The surface this binder covers is a largely hydrophobic stretch of β-strands, edged by loops with several asparagines, on an exosporium leader peptide-containing protein from Bacillus. The binder is an 88-residue helical minibinder.

The target sequence, possibly a single domain of the protein: MDEFLSFAALNPGSIGPTLPPVQPFQFPTGPTGSTGPTGPTGPTGFSLPAGPASITLTSNDTTACVSTQGNNTLFFSSQVLVNGSPTPGVVVSFSFSNPPLAFMVPLAVITNASGNFTAVFLAANGPGTVTVTASLLDSPGTMASVIITIVNCP

The starting design: QSLYSEGELKGLFDAVFKETKDYYFEQSLKLSDELIKKMHEAMKKGPEAAQAFLKSSGLTIEEKKTLIWVAFYMEYHEDKYWEFRRKQ

Predicted complex (target, then binder):
């Protein structure tokens, strides 16, 4: 489902002769004013310990096919280190380019006891490329990216 | 080992899924309980098992979106998901 549908006109029966009908269309792109995935950063002192942080992001393949018989699903894995140590409880946010081409879950995740997380990428349309970026919610400049190539495969 | 209580983690992930929950809950009714359970078990085995299950499933892109979404929702809110299905 793509989407986007038309406006609730102010007054569709009242049309001015010199202007086209007003189309104050508001696509419902989802609940307006989403609170987003940013829950609390956690108890004081726990969401990101002091010191340099890094994140890695890899996928089990960099090519996906938009075919039910091809491999259209990729799994991303990653680890967060703070002061060189795998760090649990860190909130990671995902973004990706070319939204019509891909579907990704979850869009935010918390690192587990080993400082790791997993997310799934599904090639929904193509061909094209999608850059997937994982960043720390509390330190967005700390990030990693993977480029996924989406192909049509037999 | 967690920095957050169980309730805090569930609350955070509920917020992450909130905007699309009604849509994917409804779409998931097109999928059998058995399929949803098999995907959940494949996720427990790890990424390779889950990927292999999805590849061999023959599902459409939209069915895969729904199945994947529900599998991640169930990692944190499994009881809420089965309660929803039970009421249908």
């Amino acid at each position: 489902m793509d989407e986007f549908l038309s406006f609730a006109a102010l007054n569709p029966g009242s049309i001015g002769p010199t202007l086209p009908p007003v189309q104050p269309f508001q696509f419902p792109t989802g609940p307006t004013g989403s609170t987003g995935p940013t829950g609390p950063t956690g108890p004081t002192g726990f969401s990101l310990p002091a010191g340099p942080a890094s994140i890695t992001l890899t996928s089990n393949d960099t090519t996906a096919c938009v075919s039910t018989q091809g491999n259209n699903t990729l799994f991303f894995s990653s680890q967060v280190l703070v002061n060189g140590s795998p760090t649990p409880g860190v909130v990671v946010s995902f973004s990706f380019s070319n939204p019509p081409l891909a579907f990704m879950v979850p869009l935010a995740v918390i690192t587990n006891a080993s400082g790791n997380f997993t997310a799934v990428f599904l090639a929904a349309n193509g061909p094209g490329t999608v850059t997937v970026t994982a960043s720390l919610l509390d330190s967005p400049g700390t990030m990693a990216s993977v480029i996924i190539t989406i192909v049509n495969c037999p | 080992q967690s920095l957050y209580s169980e309730g805090e983690l569930k609350g955070l992930f509920d917020a992450v899924f909130k905007e699309t929950k009604d849509y994917y809950f409804e779409q998931s009714l097109k999928l059998s309980d058995e399929l949803i359970k098999k995907m959940h078990e494949a996720m427990k085995k790890g990424p390779e098992a889950a990927q292999a299950f999805l590849k061999s499933s023959g599902l459409t892109i939209e069915e895969k979106k729904t199945l994947i979404w529900v599998a991640f929702y169930m990692e944190y809110h499994e009881d809420k998901y089965w309660e929803f299905r039970r009421k249908q």

At the outset, the binder's first helix lies against target I110 and F103, its second and third gather around target F75, and its fourth runs across target V105, V120 and L122. All structures and mutation effects here are computed predictions, not measurements.

The first step is S2F, at a binder loop serine that has no steady contact with the target. Predicted binding is about the same, so the mutation is not kept. The pose shifts and the new ring only grazes target P88 and G89, probably burying too little surface to matter.

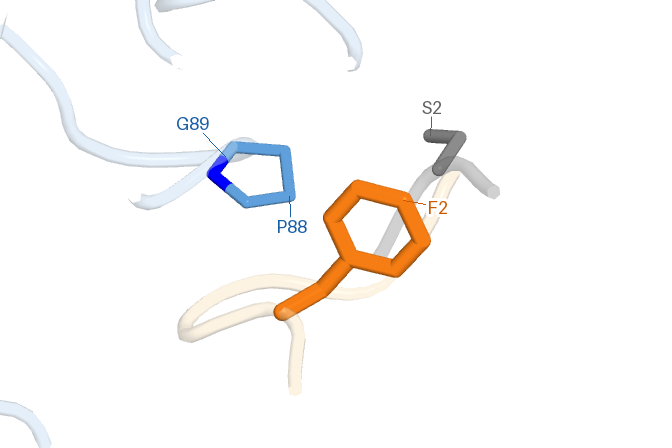
S2F near target P88 and G89, with the old binder laid onto the new pose, the old side chain gray, the new one orange and target residues blue. Only one of the repeated predictions is pictured each time, with dashes for its possible hydrogen bonds; the description keeps to bonds found in a majority of the models.

Next come Y4L and E19P together. The loop tyrosine brushes target G89, while the glutamate in helix 1 has no regular partner. The pair is predicted to bind better and becomes the best design so far. In a shifted pose, L4 rests against target F46 and G89, P19 meets target S6, and binder V16 gains target I110. Added nonpolar contact may explain the gain, though neither mutation can be credited alone.

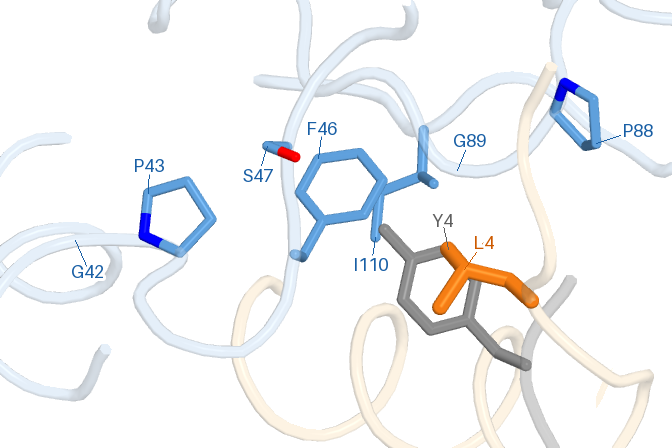
Y4L among target F46, P88, G89 and I110.

Q51F replaces a helix 3 glutamine that hydrogen-bonds to target N60 and the backbone of target T73 while leaning on target F75. It comes out far behind in the prediction and is dropped. The phenylalanine touches T73 and F75 but cannot make those hydrogen bonds, and binder M43 loses F75. Hydrophobic contact is apparently a poor substitute for the amide.

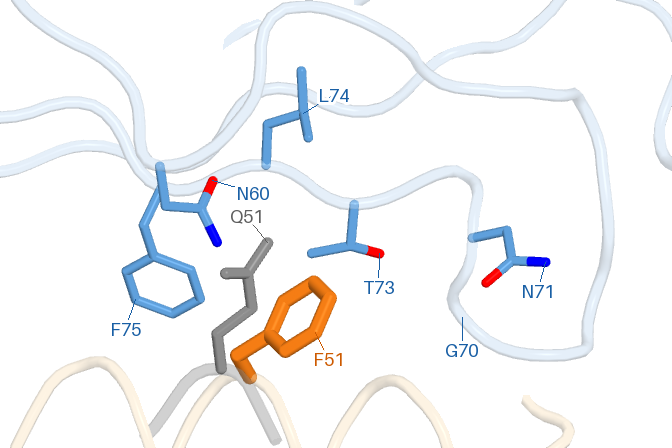
Q51F beside target N60, N71, T73 and F75.

The following step combines F13D in helix 1 with W69S in helix 4, whose original rings lightly touch target I110 and V105, respectively. This variant is predicted to bind worse and is set aside. D13 has no steady contact, S69 still skims V105, and binder L4 and V16 lose target F46 and I110. Either ring may help position the helices despite its small direct contribution.

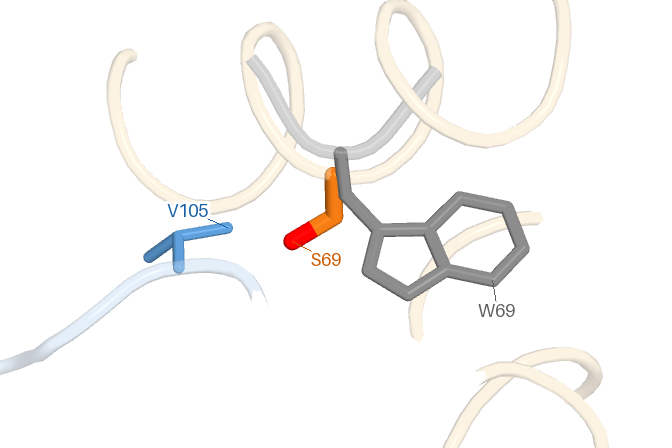
W69S next to target V105.

M43D and F72Y alter separate patches. The helix 2 methionine sits against target F75, and the helix 4 phenylalanine against target P106, T118, A119 and V120. Together they are predicted to be very harmful, and neither is retained. D43 lets go of F75, as does binder A50, while Y72 lies on target V105 and P106. A carboxylate beside an aromatic ring and a hydroxyl in a snug site are both plausible costs, but this step cannot separate them.

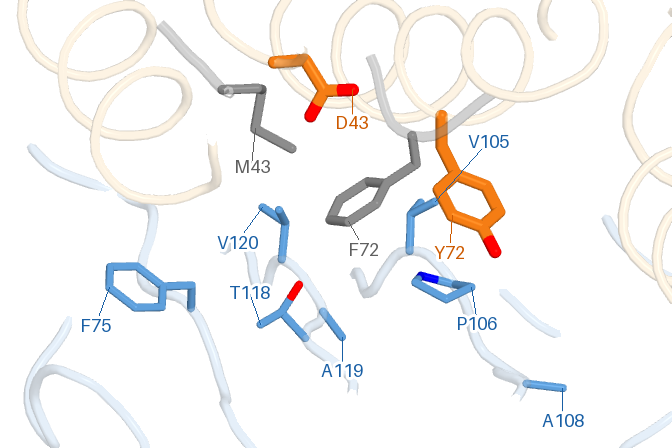
F72Y and M43D with target F75, V105, P106, T118 and V120.

K18E is then paired with I68K. The helix 1 lysine only grazes target D2, whereas the helix 4 isoleucine covers target V105 and V120. The prediction puts this variant far behind, and it is discarded. It cannot be placed reliably on the target, so there are no new contacts to read. My suspicion falls on putting a charge against the valines, though K18E may contribute.

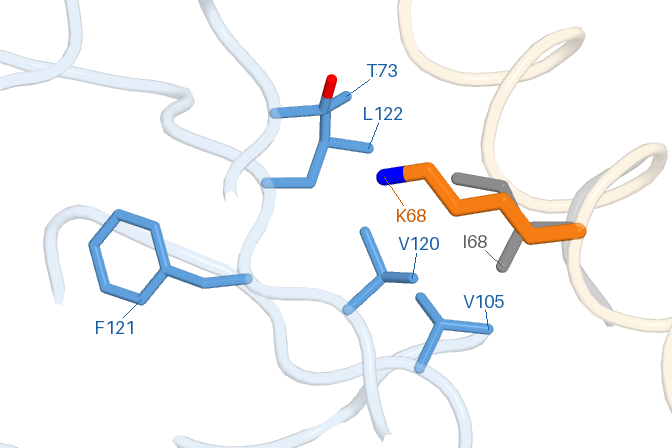
I68K near target V105, V120 and L122, with the variant laid onto the earlier design's pose.

P47F and W69V change a helix 3 proline resting on target F75 and the tryptophan that skims target V105. Predicted binding is much worse, so both original residues stay. F47 still meets F75 and V69 reaches target F103, but the binder shifts, separating its V16 from target I110 and its F72 from target T118. The bulkier residue at 47, or the smaller one at 69, may disturb how the helices sit.

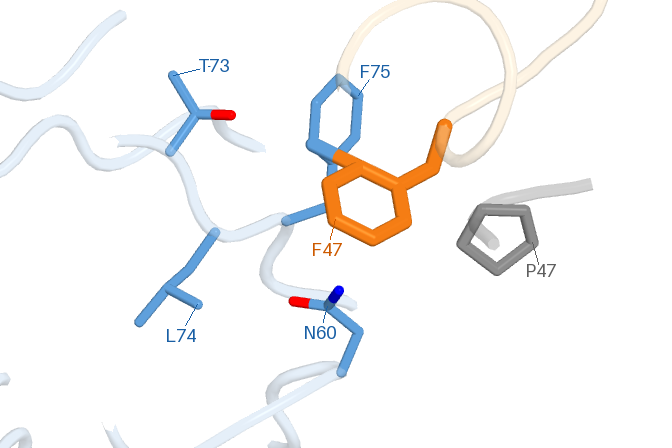
P47F beside target N60, T73 and F75.

F72W enlarges the binder ring that lies among target P106, T118, A119 and V120. The mutation is predicted to be harmless, but offers no gain and is not kept. The binder adopts a different pose, with the tryptophan against target G13, S14, G16, V105 and P106. The tie therefore does not show that tryptophan fits the original site.

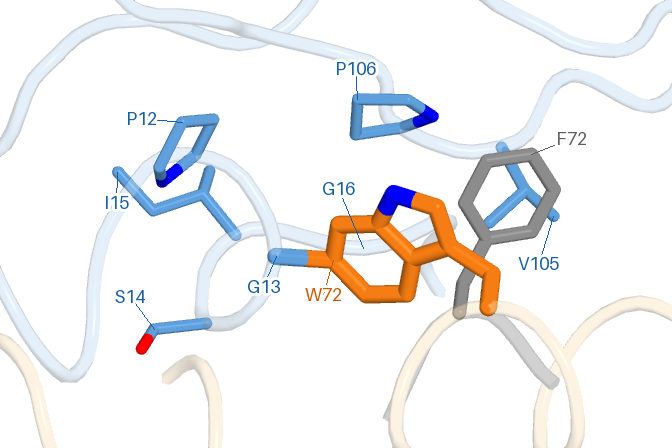
F72W with target G13, S14, G16, V105 and P106, the old binder laid onto the new pose.

Q51A trims away the amide that bonds to target N60 and the T73 backbone. This design is predicted to bind far worse and goes no further. Alanine keeps contact with target F75, but the hydrogen bonds vanish and the pose moves. Since a small side chain suffers here as a large one did, the missing polar bonds are a likelier cause than crowding.

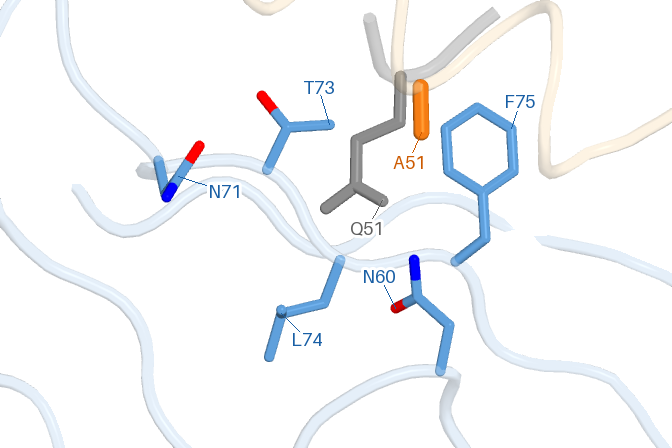
Q51A near target N60, T73 and F75.

Another step joins Q51K, at that same hydrogen-bonding glutamine, with V16E, at the helix 1 valine touching target I110. The combination falls far behind in the prediction and is dropped. E16 has no steady partner. K51 stays on target F75 and forms a salt bridge with target D61, and binder E48 picks up a hydrogen bond to target N60. These additions seem unable to repay the loss of the glutamine's bonds and the valine's contact.

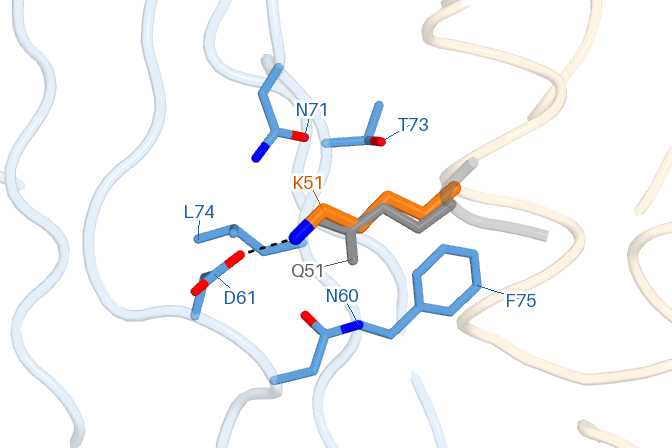
Q51K with target N60, D61, T73 and F75.

V16M puts a longer hydrophobic side chain where the valine meets target I110. It is predicted to be harmful, and valine stays. Methionine reaches target L107 and A108 instead, and helix 4 resettles, with binder I61 losing target F103 and binder F72 losing target T118. The position seems to need compactness as well as nonpolar character.

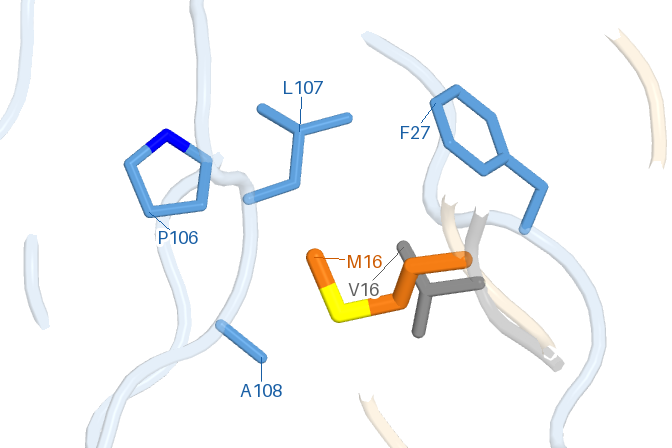
V16M near target F27, L107 and A108, with the old binder laid onto the new pose.

P47L and K55S both fall in helix 3, where the proline contacts target F75 and the lysine lies along target N71. The variant is predicted to bind much worse and is not carried forward. L47 keeps F75 and S55 hydrogen-bonds to N71, yet binder M43, V16 and I61 all lose contacts. Both variants lacking P47 fare badly, hinting that its rigid ring helps seat the helix, although each carries a second mutation.

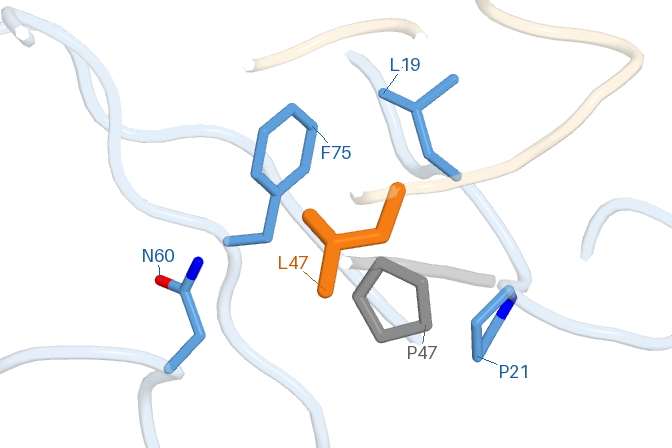
P47L among target L19, P21, N60 and F75.

E62Q removes the charge from a helix 4 glutamate with no steady target contact. It comes out ahead in the prediction and joins the best design so far. The glutamine has no regular partner either, though the pose adjusts and binder V16 moves from target I110 to V91. Direct contacts do not explain the gain, which could be electrostatic or arise within the binder.

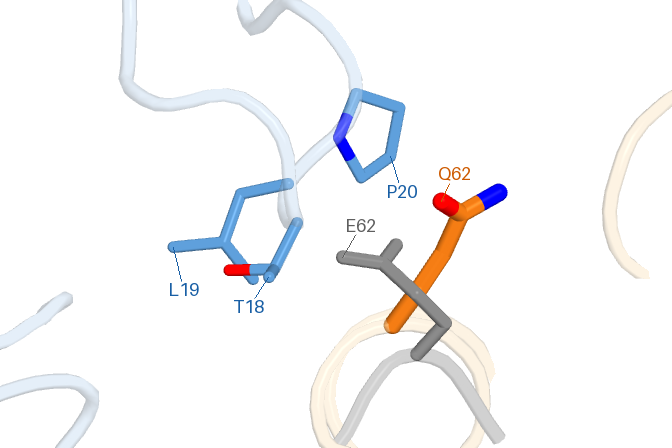
E62Q with target T18, L19 and P20.

I61A shortens the neighbouring isoleucine, which now lies against target L122 and A124. Binding is predicted to be worse, so the isoleucine is retained. Alanine only brushes target N72, L122 and A123, and binder K65 also loses L122. With the pose holding, lost hydrophobic packing is the simplest reading.

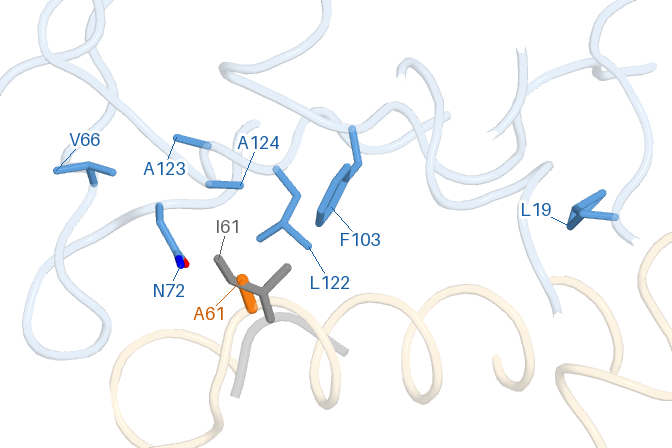
I61A beside target N72, L122, A123 and A124.

L12R exchanges a helix 1 leucine that contacts target T44, G89 and I110. The mutation is predicted to be helpful and is carried forward. Arginine keeps G89 and I110, reaches target F46, and hydrogen-bonds to the G89 backbone, while binder L54 gains target F75. Its aliphatic stem probably does the leucine's job while its tip adds a polar anchor.

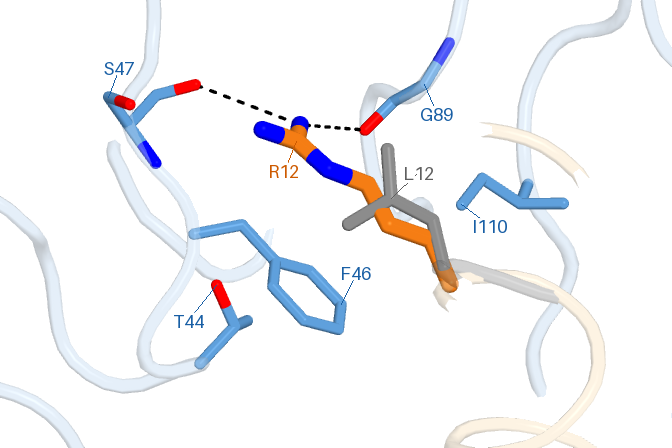
L12R among target T44, F46, G89 and I110.

D22E and Y23F are conservative changes at helix 1 positions that lack steady target contacts. They finish about level with the best design so far in the prediction and are not adopted. E22 remains unengaged, and F23 meets target F7, a contact that may be too peripheral to count.

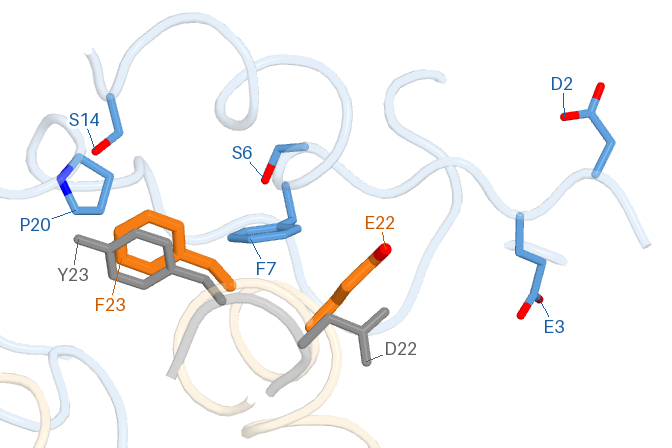
Y23F and D22E near target D2, E3, S6 and F7.

The best design overall carries Y4L, L12R, E19P and E62Q. It is predicted to bind far better than the start, and its interface is modelled with confidence.

Its sequence: QSLLSEGELKGRFDAVFKPTKDYYFEQSLKLSDELIKKMHEAMKKGPEAAQAFLKSSGLTIQEKKTLIWVAFYMEYHEDKYWEFRRKQ

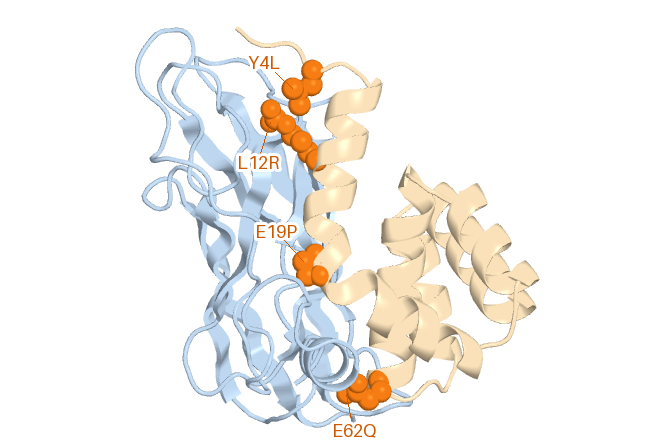
The whole final complex, with the target pale blue, the binder pale orange and the side chains that differ from the start as orange spheres.

For this target, the predictions favor close hydrophobic coverage of the strands, secured by hydrogen bonds at the margins. The clearest preference is for glutamine at binder position 51, which in the final model bonds to target N60, N71 and the T73 backbone. Beside it, binder M43, P47, A50 and L54 form a nonpolar rim around target F75.

Along helix 4, they favor substantial aliphatic residues at 61 and 68, covering target F103, L122, V105 and V120, and phenylalanine at 72, where tryptophan ties only in another pose. Binder K64 adds a hydrogen bond to target N72. In helix 1, they favor a compact valine at 16 and an arginine at 12 that can both lie on target I110 and bond to the target G89 backbone. Glutamine is preferred to glutamate at binder 62, and binder L4 and P19 are supported only as a pair.

The changes to avoid, by these predictions, are replacing the binder's Q51, shrinking I61 and lengthening V16. Charges at binder 13, 16, 43 or 68 and larger residues at 47 also look unfavorable, though that evidence comes from paired mutations. A new salt bridge or hydrogen bond is not expected to help if established contacts are given up to make it.